Nanobody mutants against a fibronectin type-III domain

The target is the fibronectin type-III domain of human von Willebrand factor A domain-containing protein 1.

Target sequence: RPQQLHATEITSSGFRLAWPPLLTADSGYYVLELVPSAQPGAARRQQLPGNATDWIWAGLDPDTDYDVALVPESNVRLLRPQILRVRTRPG

Starting nanobody, numbered sequentially along the chain: QLQLVESGGGLVQAGGSMRLSCAASRNISNFLVGWHRQAPGKQRELVAKILFTIITYADSVKGRFTISRDNTKNTVYLQMNSLKVEDTAVYYCAAQDLRRTELYWGQGTQVTVSS

Predicted structure:
């Protein structure tokens, strides 16, 4: 499973996103976005250094679909954004 | 399949404004959507793209162009202000379903900026 964004540790209030090491701290950074699938205007955004390989989204609603994006930004490597839909557990 | 239809192009004086629309035949809220342009004799280039609320602009248009979307109308817009003659090109809407790697293009709309 190569360069693939995935979710683990899914609870009723959050989950961990994980991805392989695509960048280094010197080669770029990531913009992460999380959006409730039914309410796209309620987006949350997080910037991470290029050497990051995971992030925890917390404080989420139970039994809810979220769309997530991982957007690498680099002037050294051309990387495609990745998206994933994750559903939190019932409360 | 997905159909994309651009509209709003035409002739405009330098310094003027124009708004392009890209109407999709179905929901594209999870797509990476972008505007590209191709001037005569040049390669097609990215102008602006949007994924969810994350927006990227080409340096040549930053501060003058604004990409936005209305997911209730399956439509993405490009507001072009302070237009220059060098903005003259055919503008194309592109949409990509990142989960399926399929890429869809519209037919293009001509924008001509006169001095």
């Amino acid at each position: 499973r190569p360069q693939q964004l995935h979710a683990t540790e899914i609870t009723s209030s959050g989950f961990r996103l994980a991805w392989p090491p695509l960048l280094t701290a010197d080669s770029g950074y990531y913009v992460l976005e999380l959006v409730p699938s039914a309410q796209p205007g309620a987006a949350r955004r997080q910037q991470l250094p290029g050497n990051a390989t995971d992030w925890i989204w917390a404080g989420l609603d139970p039994d809810t679909d979220y769309d997530v994006a991982l957007v690498p930004e680099s002037n050294v490597r051309l990387l495609r954004p990745q998206i994933l839909r994750v559903r939190t557990r019932p409360g | 399949q997905l159909q994309l239809v651009e509209s709003g192009g035409g002739l405009v004086q330098a310094g003027g404004s124009m708004r392009l629309s890209c109407a999709a035949s179905r929901n594209i809220s999870n797509f990476l959507v972008g505007w590209h342009r191709q001037a005569p004799g040049k390669q097609r280039e990215l102008v602006a793209k949007i994924l969810f609320t994350i927006i990227t602009y080409a340096d040549s248009v930053k501060g003058r162009f604004t990409i936005s979307r209305d997911n209730t109308k399956n439509t993405v817009y490009l507001q072009m202000n302070s237009l220059k003659v060098e903005d003259t090109a055919v503008y194309y809407c592109a949409a990509q379903d990142l989960r399926r790697t399929e890429l869809y293009w519209g037919q293009g709309t001509q924008v001509t900026v006169s001095s």

Every structure and binding outcome here is computed, and none is measured.

1. Is the L51F/T56A/R99S mutant predicted to be a stronger binder than the starting design? Result: No, it is predicted to be far weaker. Beforehand, binder L51 in CDR2 rests against target P81 and I83, binder R99 in CDR3 also meets I83, and binder T56 grazes target E73. The mutant cannot be placed reliably, so we cannot tell which mutation does the damage.

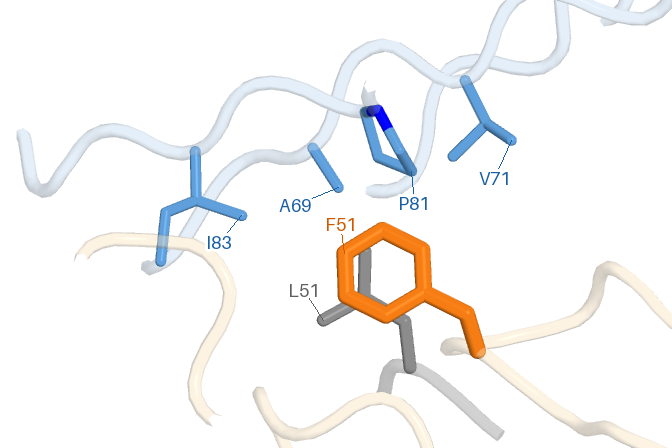
L51F is shown near target A69, V71, P81 and I83, with the old side chain gray, the new one orange and target residues blue. Here and below, any dashes link polar atoms that lie close in one sampled model; the description keeps to bonds found in a majority of the models.

2. Could you say whether F52V/T53K/Q96Y is favourable for predicted binding? Result: No, it is computed to be strongly unfavourable. Binder F52 originally covers target V35, D67, V68, A69 and I83, a largely nonpolar strand surface. Binder T53 hydrogen-bonds to target E33 and R45, while binder Q96 skims target R80. Shrinking one CDR2 side chain and lengthening its neighbour may spoil the fit, but there is no dependable model of the complex to check.

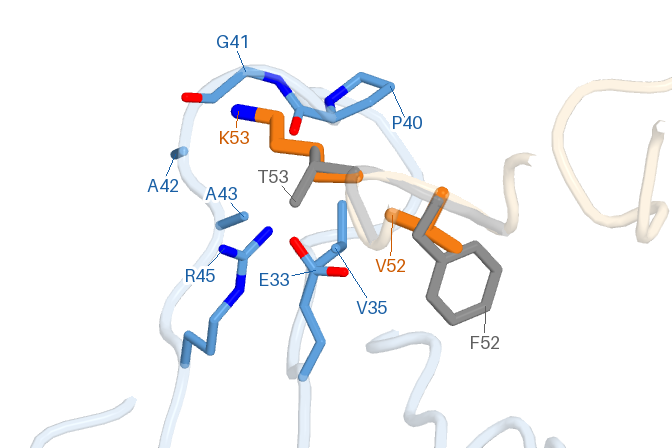
T53K and F52V, laid onto the earlier design's pose, appear near target E33, V35 and R45.

3. Which label fits the prediction for N30T: beneficial, detrimental or neutral? Result: Beneficial, and this mutant becomes the working design. Asparagine and threonine at this CDR1 position both only brush target D67, I83 and R85, so local contacts do not explain the gain. Binder R100 acquires a backbone hydrogen bond to target R80, which suggests an indirect effect.

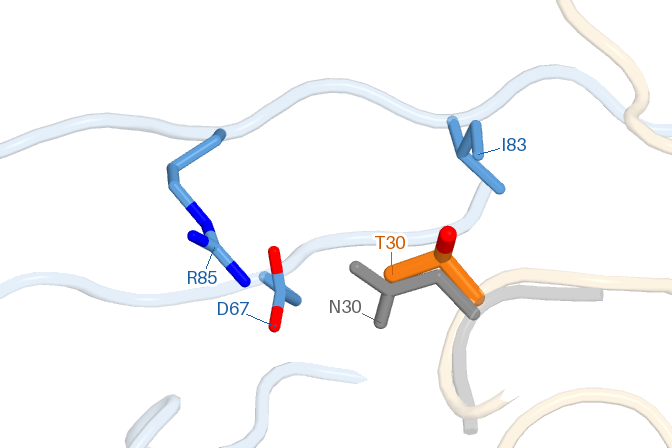
N30T is shown beside target D67, I83 and R85.

4. Can we order F52L without expecting to lose binding? Result: Yes, predicted binding holds steady. Leucine keeps target V35, D67 and I83 but gives up the ring's contacts with E33, V68 and A69. Nearby, binder T30 gains contact with target I83 as binder L51 loses it. A smaller hydrophobic side chain apparently suffices, though the working design keeps F52.

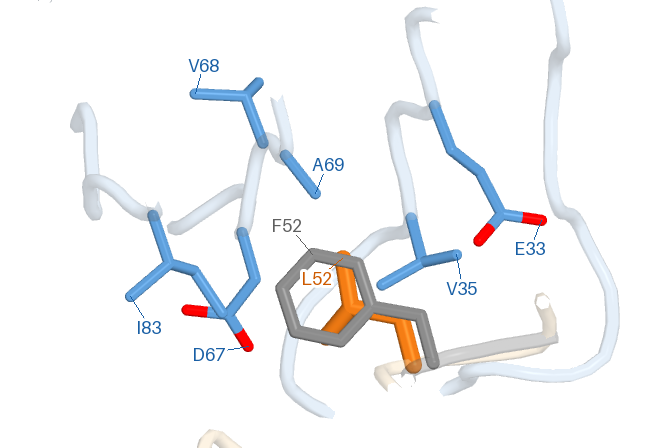
F52L is shown among target E33, V35, D67, V68, A69 and I83.

5. Is the Q96D mutant modelled to bind more tightly than the working design? Result: Yes, tighter binding is predicted, and Q96D is carried forward. In CDR3, a glutamine that hardly reaches target R80 becomes an aspartate that forms a salt bridge with this loop residue. The charge pairing seems to outweigh the loss of backbone hydrogen bonds from binder L98 and R100 to the same arginine.

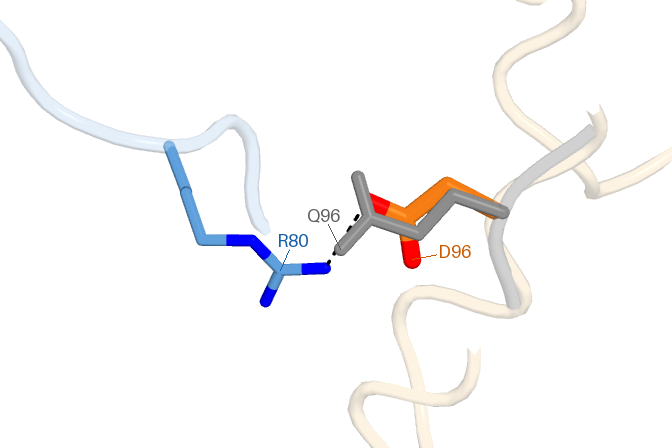
Q96D is shown with target R80.

6. What does T101Q do to predicted binding strength? Result: It is essentially unaffected, and the working design keeps T101. The longer glutamine lies against target R80, which threonine only grazes, but this added neutral contact from CDR3 brings no evident benefit.

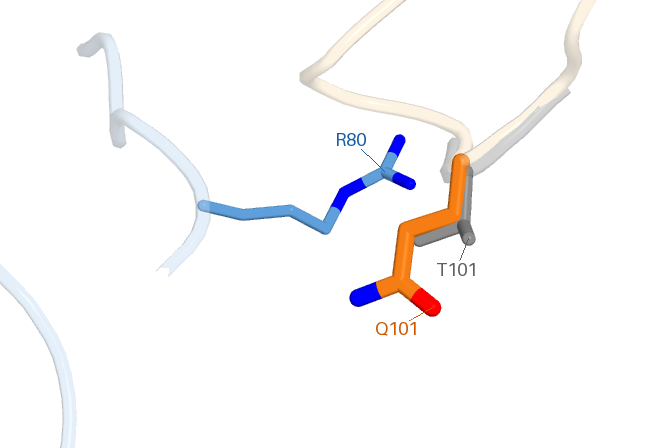
T101Q is shown with target R80.

7. Is the T53Q mutant expected to be a stronger binder? Result: No, it is predicted to be weaker. Binder T53 hydrogen-bonds to target E33 and R45 through both side chain and backbone. Glutamine keeps the backbone bonds, but its side chain goes instead to target A43 and the backbone of P40. Threonine's short reach probably puts its hydroxyl just where the two charged strand residues can use it.

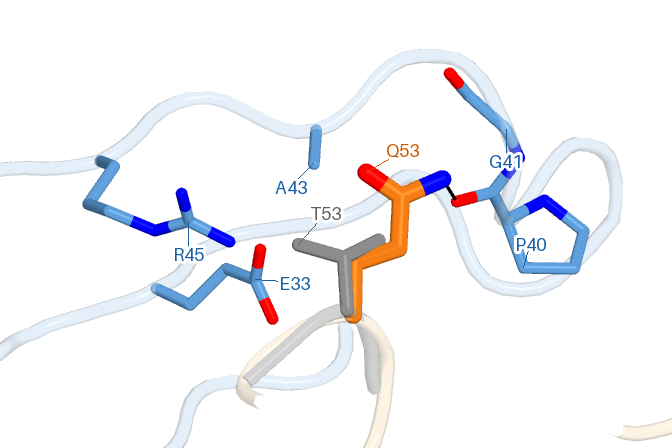
T53Q is shown near target E33, P40, A43 and R45.

8. Would you call T53R a favourable change for modelled binding? Result: No, it is predicted to be unfavourable. Of threonine's bonds to target E33 and R45, only the backbone bond to E33 survives. Arginine reaches the backbone of target G41 and forms no salt bridge with E33. Again, a long side chain seems to overshoot the useful partners.

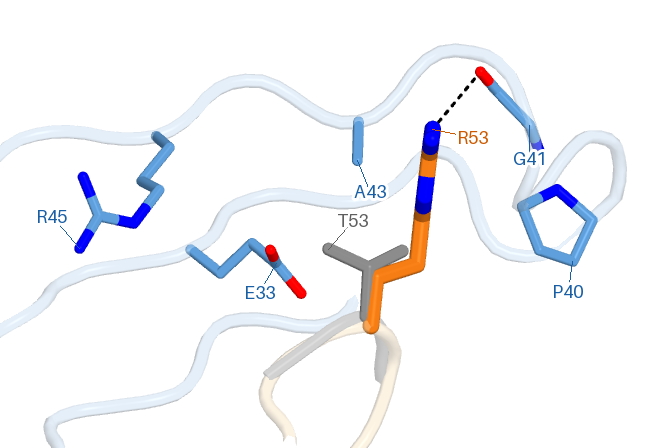
T53R is shown near target E33, G41 and R45.

9. Is T30Y computed to be beneficial, detrimental or neutral? Result: Detrimental, so T30 stays. In the working design, binder T30 sits against target D67. Tyrosine keeps that contact and adds a hydrogen bond to target R85, so the contacts do not account for the loss. The ring may simply be too bulky here.

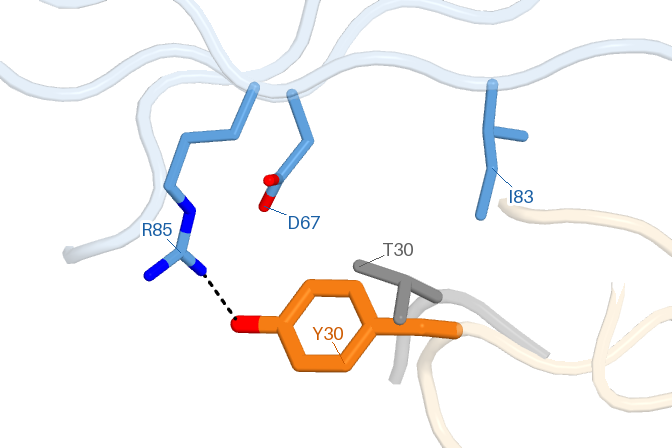
T30Y is shown beside target D67, I83 and R85.

10. Could we order F52Y and expect binding to hold? Result: No, predicted binding drops. The ring still meets target V35, D67, A69 and I83 but loses E33 and V68. Leucine loses those too without penalty, so the likelier cost is placing a polar hydroxyl on a mostly nonpolar patch.

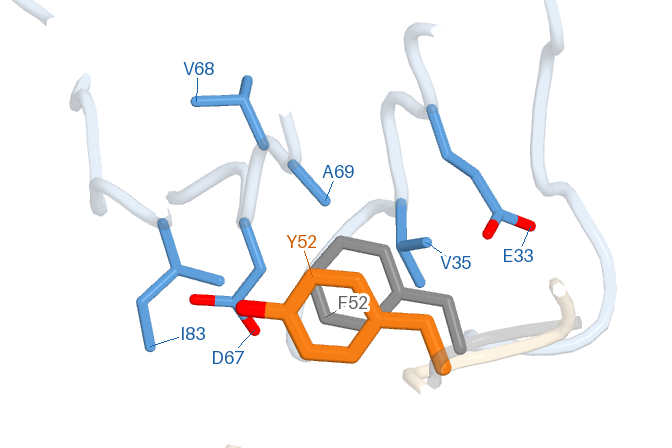
F52Y is shown among target E33, V35, D67, V68, A69 and I83.

11. Does the R99M mutant bind more tightly than the working design in the predictions? Result: No, computed binding is essentially unchanged, and R99 stays. Methionine preserves the contact with target I83 and removes a positive charge close to target R85, while binder L98 slips off I83. These effects may cancel, or the charge may matter little.

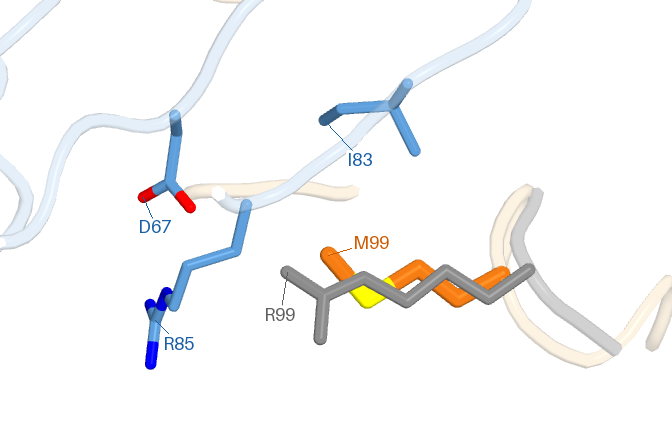
R99M is shown near target D67, I83 and R85.

12. How does I54H affect modelled binding strength? Result: It stays about the same, and I54 is retained. This CDR2 isoleucine lies against target V31, E33 and V71. Histidine keeps V31 and V71, hydrogen-bonds to target R45 and E73, and makes a backbone bond to E33, although binder T53 fits less closely against E33. The new polar bonds may only repay the cost of displacing water.

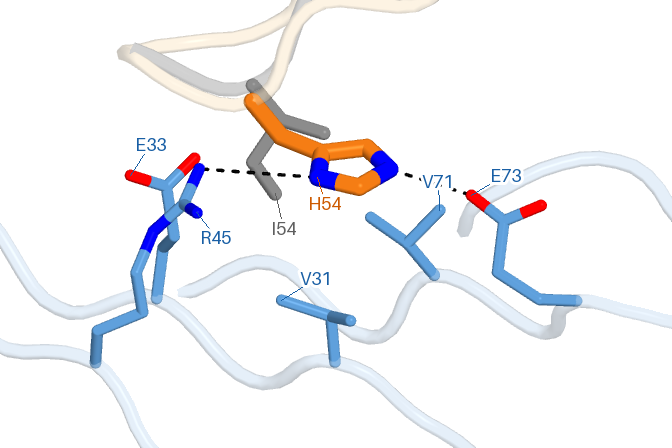
I54H is shown among target V31, E33, R45, V71 and E73.

13. Is the L98R/R99F/T101N mutant predicted to be a stronger binder? Result: No, it is computed to be far weaker. Binder L98 originally lies on target P81 and I83. Arginine there keeps I83 and bonds to the P81 backbone, but brings positive charge up against target R80. Binder F99 touches target I83 and L84, and binder N101 hydrogen-bonds to target R80. Repulsion at position 98 is a plausible cause, though no mutant tests it alone.

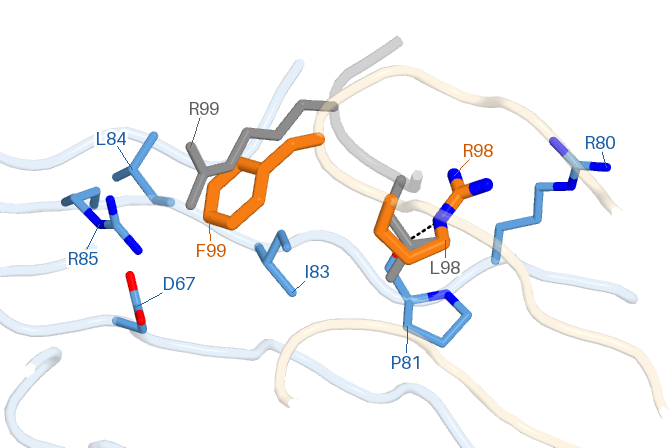
L98R and R99F are shown near target R80, P81, I83, L84 and R85.

14. Can you say whether I54V/R99Q/T101D favours predicted binding? Result: No, the combination is computed to be unfavourable. The smaller valine at binder position 54 keeps target E33 and V71 but loses V31. Binder Q99 holds on to target I83 without the like charge near R85, and binder D101 gains a salt bridge to target R80. The charges look better matched, so the contacts leave this loss largely unexplained.

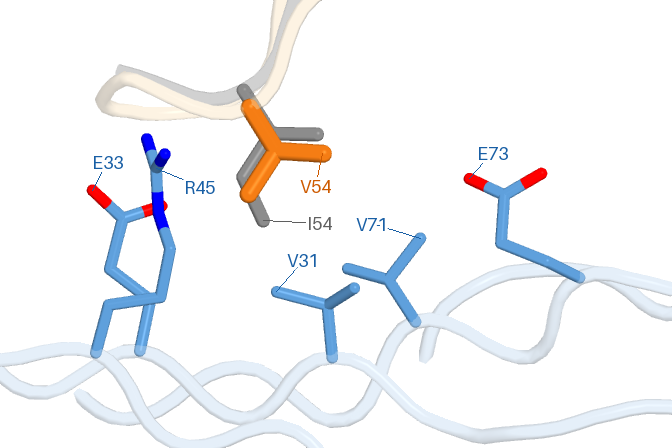
I54V is shown among target V31, E33, R45, V71 and E73.

15. Which label would you expect for F52H: beneficial, detrimental or neutral? Result: Detrimental to predicted binding. Histidine hydrogen-bonds to target E33 and touches V35 and P40, but abandons D67, V68, A69 and I83. New bonds from binder K49 and T56 to target E73 do not make up the difference. As with tyrosine, polarity appears to suit this position poorly.

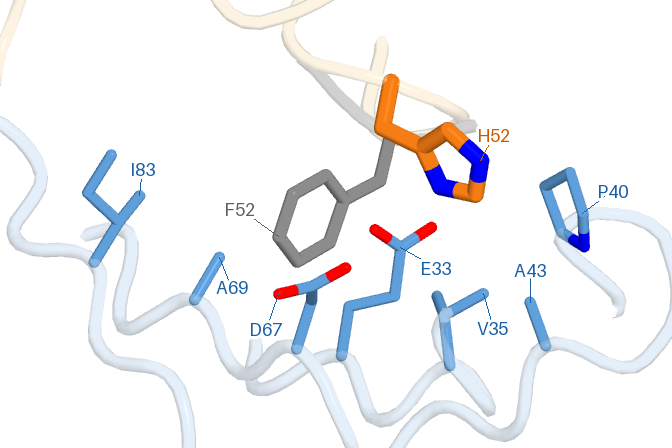
F52H is shown near target E33, V35, P40, D67, A69 and I83.

16. Can we order S29Q/F52L/T101D without expecting a loss of binding? Result: Yes, binding is predicted to improve, and all three mutations enter the working design. Binder S29 has no steady partner, whereas the longer glutamine hydrogen-bonds to target D67 and the backbone of S37. Binder L52 covers target V35, D67, V68, A69 and I83, and binder D101 turns a faint contact with target R80 into a salt bridge. Elsewhere, binder T30 gains target I83, while binder I54 loses target V31 and V71. F52L alone is neutral and the other two are never added singly, so the credit belongs to the set.

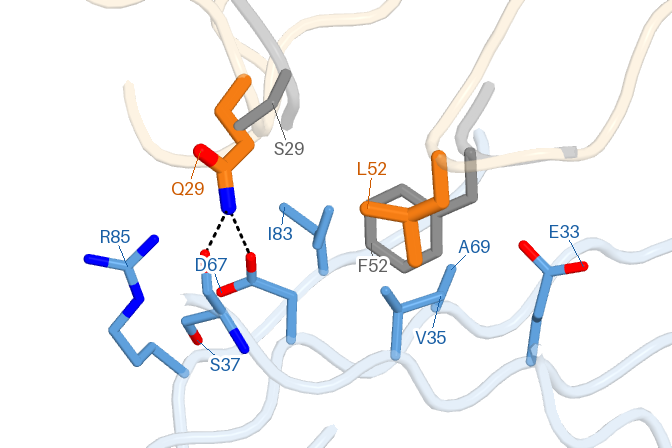
F52L and S29Q are shown near target V35, S37, D67, A69 and I83.

17. Is the D101N mutant modelled to bind more tightly than the working design? Result: No, predicted binding is essentially unchanged, and D101 stays. Asparagine replaces the salt bridge to target R80 with a hydrogen bond. With binder D96 already paired to that arginine, a second negative charge may be dispensable.

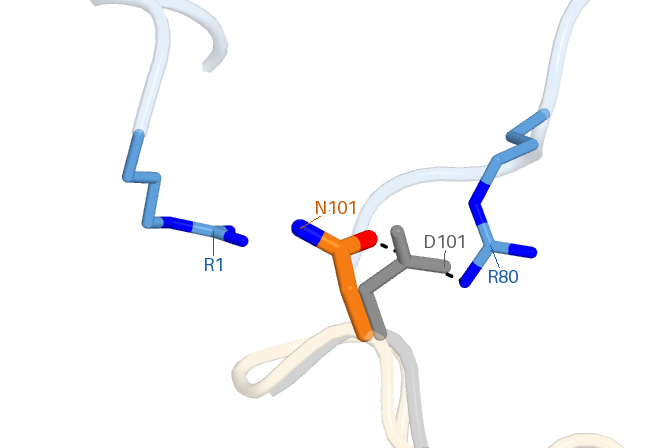
D101N is shown with target R1 and R80.

The best design overall is mutant 16, which carries S29Q/N30T/F52L/Q96D/T101D. It is predicted to bind far better than the start, with a confidently modelled interface.

Final sequence: QLQLVESGGGLVQAGGSMRLSCAASRNIQTFLVGWHRQAPGKQRELVAKILLTIITYADSVKGRFTISRDNTKNTVYLQMNSLKVEDTAVYYCAADDLRRDELYWGQGTQVTVSS

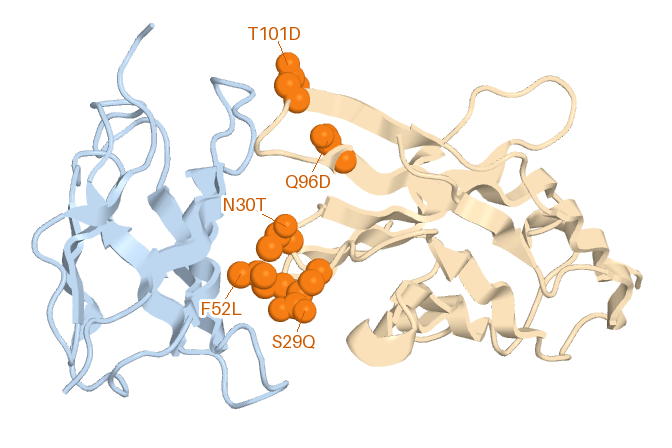
The whole final complex is shown with the target pale blue, the binder pale orange and the S29Q/N30T/F52L/Q96D/T101D side chains as orange spheres.

So what does this target want from a binder? In CDR2, the predictions favour a nonpolar side chain, leucine or phenylalanine, at position 52 over target V35, A69 and I83, and a short threonine at 53 to bond with target E33 and R45. In CDR3, they favour aspartate at 96 opposite target R80. In CDR1, threonine is preferred at 30, and glutamine at 29, reaching target S37 and D67, belongs to the best combination. Binder L51 and L98 both cover target P81 and seem worth keeping, though each is changed only alongside other mutations.

Other binder positions are more forgiving: 54 accepts histidine, 99 accepts methionine, and 101 accepts a neutral amide. The predictions argue against polar rings at 52, long side chains at 53, tyrosine at 30 and, less certainly, a positive charge at 98 beside target R80.